Biochemist: The target is a DUF6291 domain-containing protein from Oscillospiraceae, possibly just one domain of it: MAEEHKKSFMLYFDNFPCVAALDAEQRGELLLLLYRYAMAADKAPTDPEEVLRQHPGLREETRMAYRFLAETIRRDTEKWKEKQRRYQEAAARRQGDGAISRQALEQAAPKDYSDIRKYLRDVSTAGRLPKSDP

The starting binder is a nanobody, numbered sequentially along its chain: QVQLQESGGGLVQAGGSLRLSCAASGSLSRFGLVGWYRQAPGKQRELVAVIKNKLGLEADSVKGRFTISRDNAKNTVYLQMDSLRPEDTAVYYCNAHSPSYDPEQYWGQGTQVTVSS

Backbone model:
């Protein structure tokens, strides 16, 4: 099958206050962090905090803005990858492989990752990546 | 002009808890980002926690001990502070950012938190 690549990421209006709260230098840093994360997440499942660990000199406001925006990128990337996986499974079914059940697809339906506080707590205390629920 | 009012500060023993409140003269829903900062004597003001809509984040220095939250019915943002330590002693400020084209930010007058050993 052809290699699956997401070529973009979304910036949402409801995250604008996080960006507006920063100065120009912080906004420049944020933009590069978001690109780094989005491109890494396209290649492989990536913890947003990994990118922050690679940049220890960031001001706290920049780190917080990154966490808000990177969470939306993580969520969208996981939804995109899940859709690609389901498409590939459906194509394999037409070539004689097994069928994808409606129940399995419904159980993979997205869950809301709006509780970033829980996500960050789980990563730091358990040493595991949070479960991605589209 | 919007005014922010903090309350809930005071003196508490180490290991104790306090809940700070930030109330606004207008609807807090018009602000896209509300947060708490603190400033200890001789130190720079530092970000403690922020909340966007229902999503709260806490600074690494207070993670696991402090929790920011919002009550839309009471038009109030809270900072629950648990397992307090003497180094948490500071004046705590509420801060709100407008989501508008010209970013506006508003500060409260601050509330003192003192943690005794």
């Amino acid at each position: 099958m052809a290699e699956e690549h997401k070529k973009s990421f979304m910036l949402y209006f409801d995250n604008f206050p996080c960006v507006a709260a920063l100065d120009a230098e912080q906004r420049g840093e944020l933009l590069l962090l978001l690109y780094r994360y989005a491109m890494a997440a396209d290649k492989a499942p990536t913890d947003p905090e990994e990118v922050l660990r690679q940049h220890p000199g960031l001001r706290e406001e920049t780190r917080m803005a990154y966490r808000f925006l990177a969470e939306t990128i993580r969520r969208d990337t996981e939804k995109w990858k899940e859709k690609q996986r389901r498409y590939q499974e459906a194509a394999a079914r037409r070539q004689g492989d097994g069928a994808i059940s409606r129940q399995a697809l419904e159980q993979a339906a997205p869950k809301d990752y709006s509780d970033i506080r829980k996500y960050l707590r789980d990563v730091s205390t358990a040493g595991r990546l949070p479960k991605s629920d589209p | 002009q919007v005014q922010l009012q903090e309350s809930g500060g005071g003196l508490v023993q180490a290991g104790g808890s306090l809940r700070l409140s930030c109330a606004a003269s207008g609807s807090l829903s018009r602000f896209g980002l509300v947060g708490w900062y603190r400033q200890a004597p001789g130190k720079q003001r530092e970000l403690v926690a922020v909340i966007k809509n229902k999503l709260g984040l806490e600074a690494d220095s207070v993670k696991g001990r402090f929790t920011i939250s919002r009550d839309n019915a009471k038009n109030t943002v809270y900072l629950q502070m648990d397992s307090l330590r003497p180094e948490d002693t500071a004046v705590y400020y509420c801060n709100a950012h407008s989501p508008s084209y010209d970013p506006e930010q508003y500060w409260g007058q601050g509330t003192q938190v003192t943690v005794s050993s």

How does it sit?

Structural biologist: Every structure and outcome here is computed, not measured. The nanobody lies across two helical stretches of the target, D14 to A21 and E60 to E71. Its CDR2 residues V50, L55 and L57 gather around target F68, while K52 pairs with target D14. In the framework, L47 rests on target E60, E61 and M64, and D60 forms salt bridges with target R63 and R67. CDR1 and CDR3 cover target P17, C18, A20 and A21.

Biochemist: Does V50W, in CDR2, reduce binding?

Structural biologist: No, it is predicted to increase it greatly. Valine reaches only target M64 and F68. Tryptophan keeps both and adds C18, A21, E61 and A65, so its broad ring probably fills a largely nonpolar space between the helices. This becomes the running best.

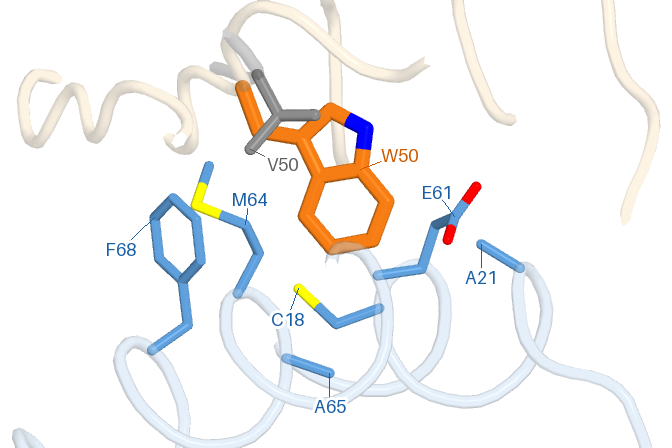
V50W with target C18, A21, E61, M64, A65 and F68; in close-ups the old side chain is gray, the new one orange and the target's residues blue. Each close-up shows one of several predicted models, with close polar atoms joined by dashes; some don't hold up in repeat predictions, and the text doesn't count them.

Biochemist: Suppose K52N in CDR2 and Y101P in CDR3 go in together. What happens?

Structural biologist: Predicted binding improves, and both carry forward. Asparagine stays against target F68 but gives up lysine's salt bridge to D14 and hydrogen bond to N15. Binder position 101 only grazes target F16 either way. The contacts don't explain the gain, and neither substitution can take sole credit.

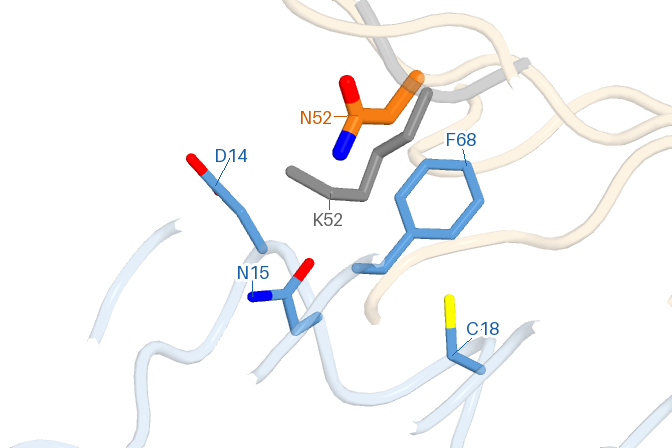
K52N with target D14, N15, C18 and F68.

Biochemist: Does E58D, in CDR2, undermine the running best?

Structural biologist: No, it keeps pace in the predictions. Both acids merely brush target M64, so shortening the side chain seems to matter little. E58 stays.

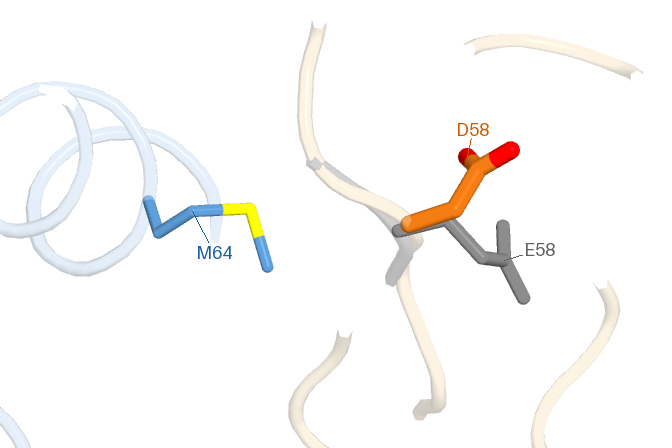
E58D with target M64.

Biochemist: Your verdict on L55R in CDR2: tighter, looser or the same?

Structural biologist: About the same, as modelled. Leucine lies against target F68 and E71, while arginine here contacts only F68. Its long stem may stand in for leucine, but its charge finds no partner. The running best is unchanged.

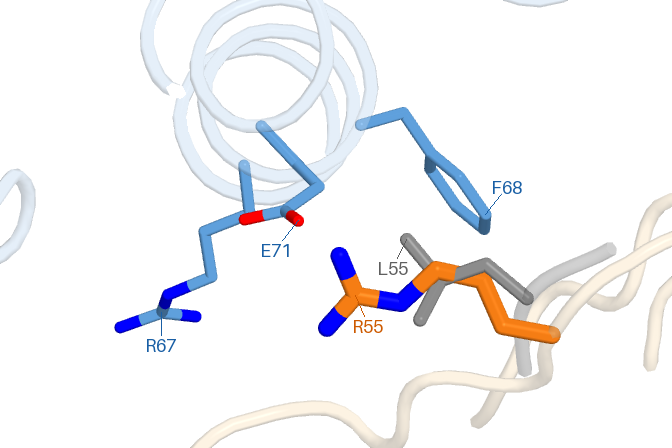
L55R with target R67, F68 and E71.

Biochemist: What about L55R with its neighbor K54G and with P99K in CDR3? Worth it?

Structural biologist: Probably, yes: a gain is predicted, and all three are kept. Glycine makes no steady contact, but it removes a positive charge near target R75. R55 now lies against target F68 and E71 and hydrogen-bonds to the backbone of R67. Binder N52 gains hydrogen bonds to target N15 and the D14 backbone, plus contact with C18. K99, like the proline, only skims target F16 and P17. Since L55R alone changes little, relieved repulsion or a resettled loop may contribute, though this round can't separate them.

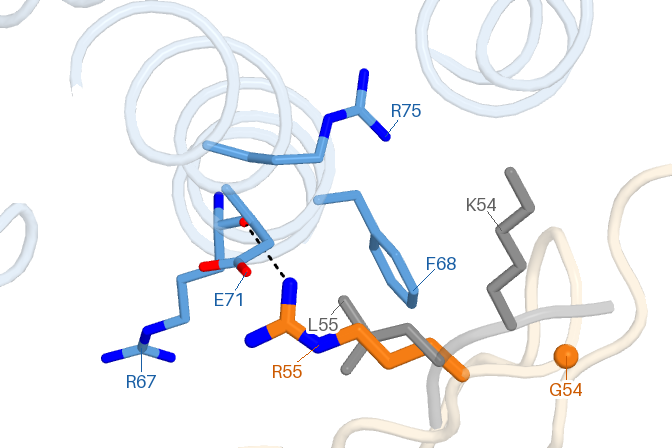
L55R and K54G with target R67, F68, E71 and R75.

Biochemist: Do H97R and P101F, both in CDR3, reduce binding?

Structural biologist: No, predicted binding holds. Arginine rests on target A21 as histidine does, and phenylalanine firms up a glancing contact with target F16. That extra packing brings no net benefit, and neither is kept.

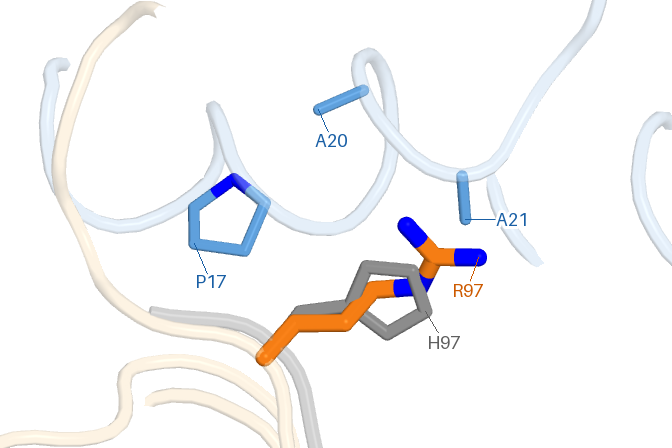
H97R with target P17, A20 and A21.

Biochemist: Suppose we introduce G32L in CDR1 and S98V in CDR3?

Structural biologist: Binding is expected to weaken. Leucine settles on target D14 and P17, where glycine only grazes P17, and valine loses serine's faint touch on P17. Meanwhile binder H97 moves from target A21 to P17, and P103 leaves target A20. The new bulk may displace CDR3, so both are dropped.

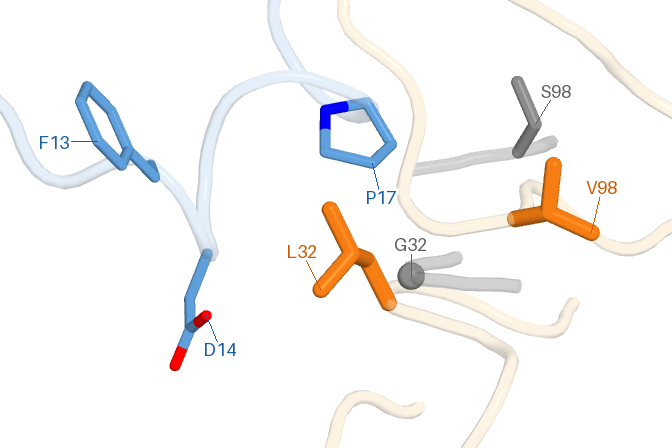
G32L and S98V with target F13, D14 and P17.

Biochemist: Does S98E undermine what the running best does well?

Structural biologist: No, the modelled binding stays level. Glutamate, like serine, hardly reaches target P17, so its charge presumably has little to act on. S98 remains.

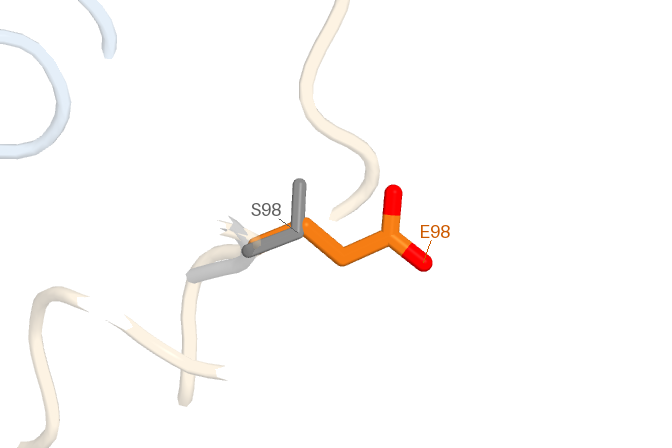
S98E, with no target residue close enough to be drawn.

Biochemist: N52F with R55I in CDR2: tighter, looser or the same?

Structural biologist: Looser, by prediction, so neither stays. Phenylalanine lies against target D14, N15, C18 and F68, but cannot make asparagine's side-chain hydrogen bonds. Isoleucine keeps target F68 while losing E71 and the bond to the R67 backbone. Binder W50 also loses target C18, and N53 loses D14. Nonpolar packing seems a poor exchange for this polar network.

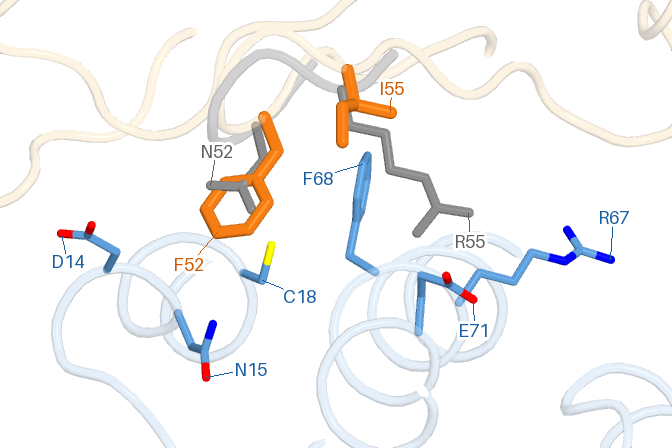
N52F and R55I with target D14, N15, C18, R67, F68 and E71.

Biochemist: Are N53K, R55G and L57I, all in CDR2, worth making?

Structural biologist: Probably not; binding is predicted to fall. Lysine turns asparagine's contact with target D14 into a salt bridge, and isoleucine keeps leucine's partners, target M64, R67 and F68. But glycine retains only a trace of arginine's contact with F68, and binder N52 loses target C18 and its bond to the D14 backbone. The salt bridge apparently can't compensate, and the set is discarded.

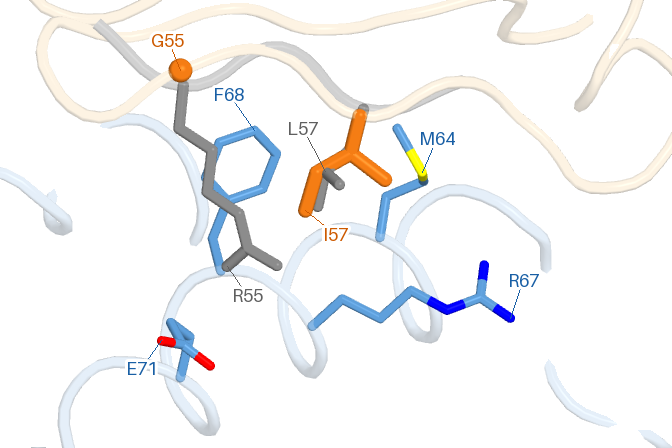
L57I and R55G with target M64, R67, F68 and E71.

Biochemist: Does R55D on its own reduce binding?

Structural biologist: Yes, the prediction is weaker. Aspartate scarcely reaches target F68 and loses R67 and E71. It is short, and its charge is probably unwelcome near the acidic E71. Binder N52 also loses both hydrogen bonds and its contact with target C18, suggesting that position 55 helps seat the whole loop. R55 stays.

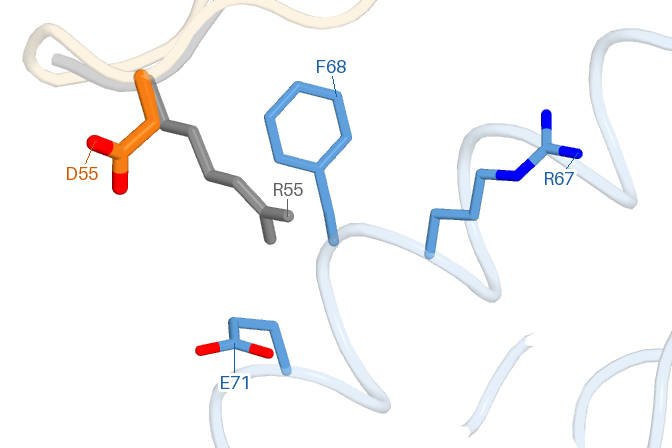
R55D with target R67, F68 and E71.

Biochemist: Suppose two tyrosines go in, E58Y and S98Y?

Structural biologist: Computed binding weakens, and neither is kept. The rings make only glancing contacts, Y58 adding target R67 to M64 and Y98 adding F16 to P17, although binder P101 now rests on F16. Binder A59 loses target E60, and binder D60 escapes that like charge but loses its salt bridge to R67. The added bulk may shift this edge of the interface.

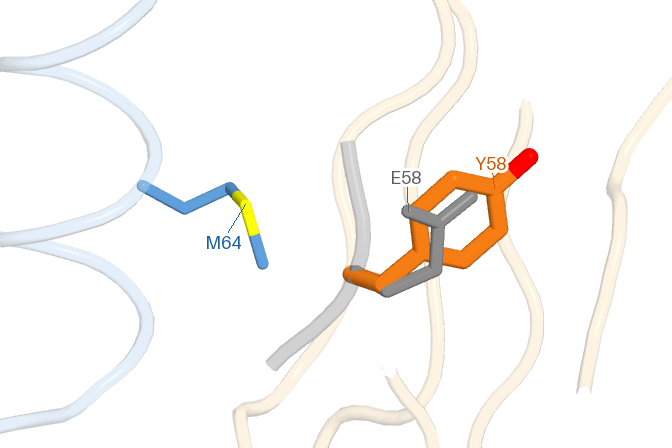
E58Y with target M64.

Biochemist: Do L57W, E58I and H97Y together undermine the running best?

Structural biologist: Yes, they are predicted to, so it stands. Tryptophan adds target E71 to leucine's contacts, isoleucine brushes M64 and R67, and tyrosine stays on A21. Binder L33 gains target F68, Y37 hydrogen-bonds to E61, and R55 forms a salt bridge with E71. Yet binder W50 loses target A65, and N52 loses C18 and the D14 backbone bond. Those central contacts may matter more than the new ones.

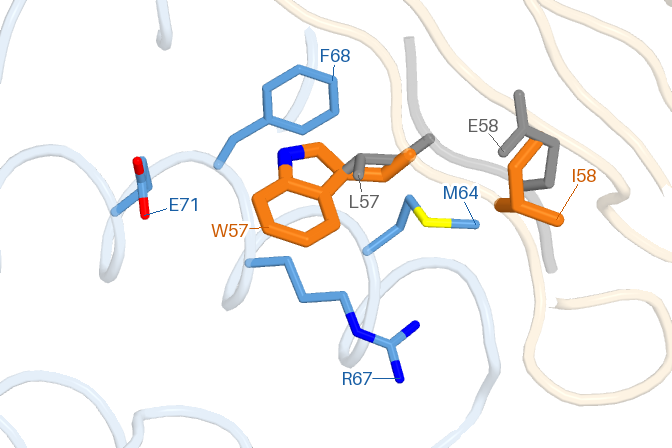
L57W and E58I with target M64, R67, F68 and E71.

Biochemist: Your verdict on I51F in CDR2 with P103I in CDR3?

Structural biologist: About the same predicted binding. Binder position 51 only skims target F68 with either residue, and isoleucine sits on target A20 as proline does. These nonpolar swaps add no new partner, and neither carries forward.

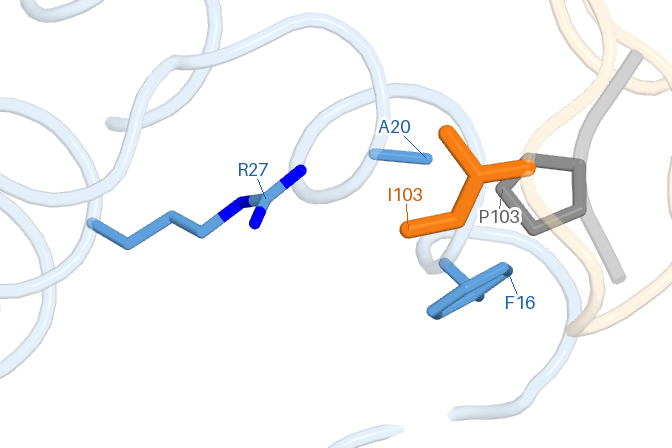
P103I with target F16, A20 and R27.

Biochemist: How about G32K and L33I in CDR1, with R55H? Worth it?

Structural biologist: No, a large drop is predicted. Lysine reaches target P17 and forms a salt bridge with D14, and isoleucine keeps leucine's contacts with P17 and C18. Histidine holds target F68 but loses E71 and the R67 backbone bond, while binder N52 loses C18. Losing arginine plausibly contributes, but the contacts don't explain so steep a fall. All three are dropped.

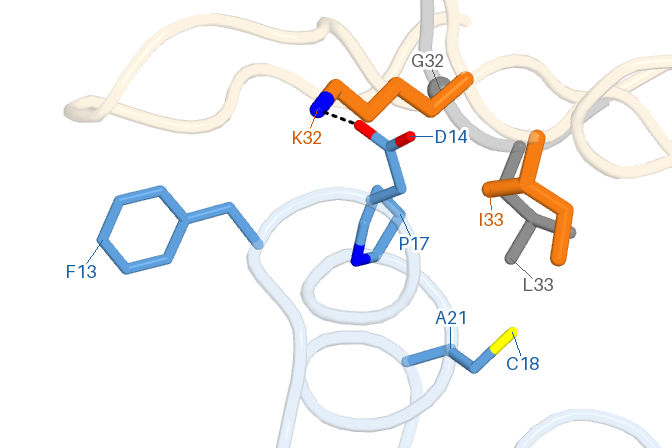
L33I and G32K with target F13, D14, P17, C18 and A21.

Biochemist: Does L57I alone reduce binding?

Structural biologist: No, it holds in the prediction. Isoleucine covers target M64, R67 and F68 just as leucine does, which suggests that the earlier loss with N53K and R55G owes more to those substitutions. L57 stays.

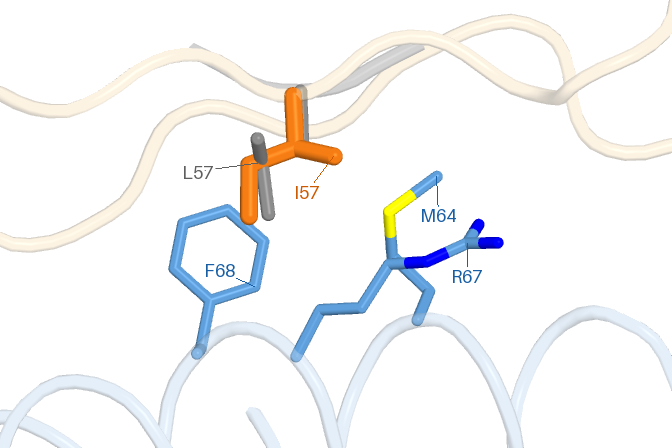
L57I with target M64, R67 and F68.

Biochemist: Which design is best overall?

Structural biologist: The one from round five, carrying V50W, K52N, K54G, L55R, P99K and Y101P. It is predicted to bind far better than the start, with a confidently modelled interface: QVQLQESGGGLVQAGGSLRLSCAASGSLSRFGLVGWYRQAPGKQRELVAWINNGRGLEADSVKGRFTISRDNAKNTVYLQMDSLRPEDTAVYYCNAHSKSPDPEQYWGQGTQVTVSS

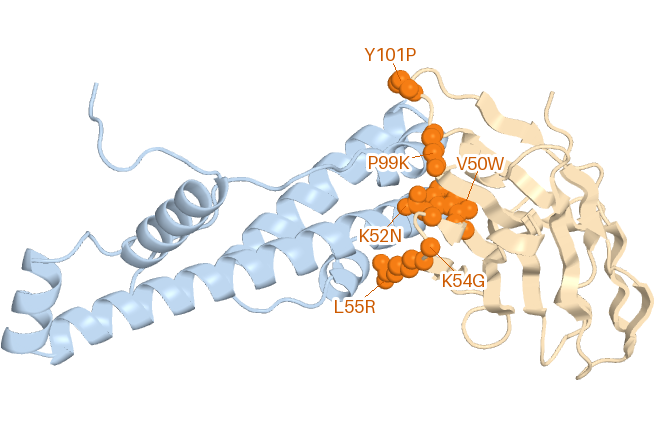
The whole final complex, with the target pale blue, the binder pale orange and the side chains that differ from the start as orange spheres.

Biochemist: So what does this target want from a binder?

Structural biologist: The predictions favor, most clearly, tryptophan at binder position 50, bridging the helices from target C18 and A21 to M64, A65 and F68. Around it, they favor a small hydrogen-bonding residue at 52 for target D14 and N15, a long arginine at 55 reaching R67, F68 and E71, alongside glycine at 54, and leucine or isoleucine at 57. Binder L33, L47, H97 and P103 supply further packing, and D60 pairs with target R63 and R67.

They disfavor aspartate at 55 and, with less certainty because the substitutions come in groups, other short residues there, phenylalanine at 52 and bulk at 32 or 58. New salt bridges and extra packing bring no predicted gain in designs that loosen the hold of W50 and N52.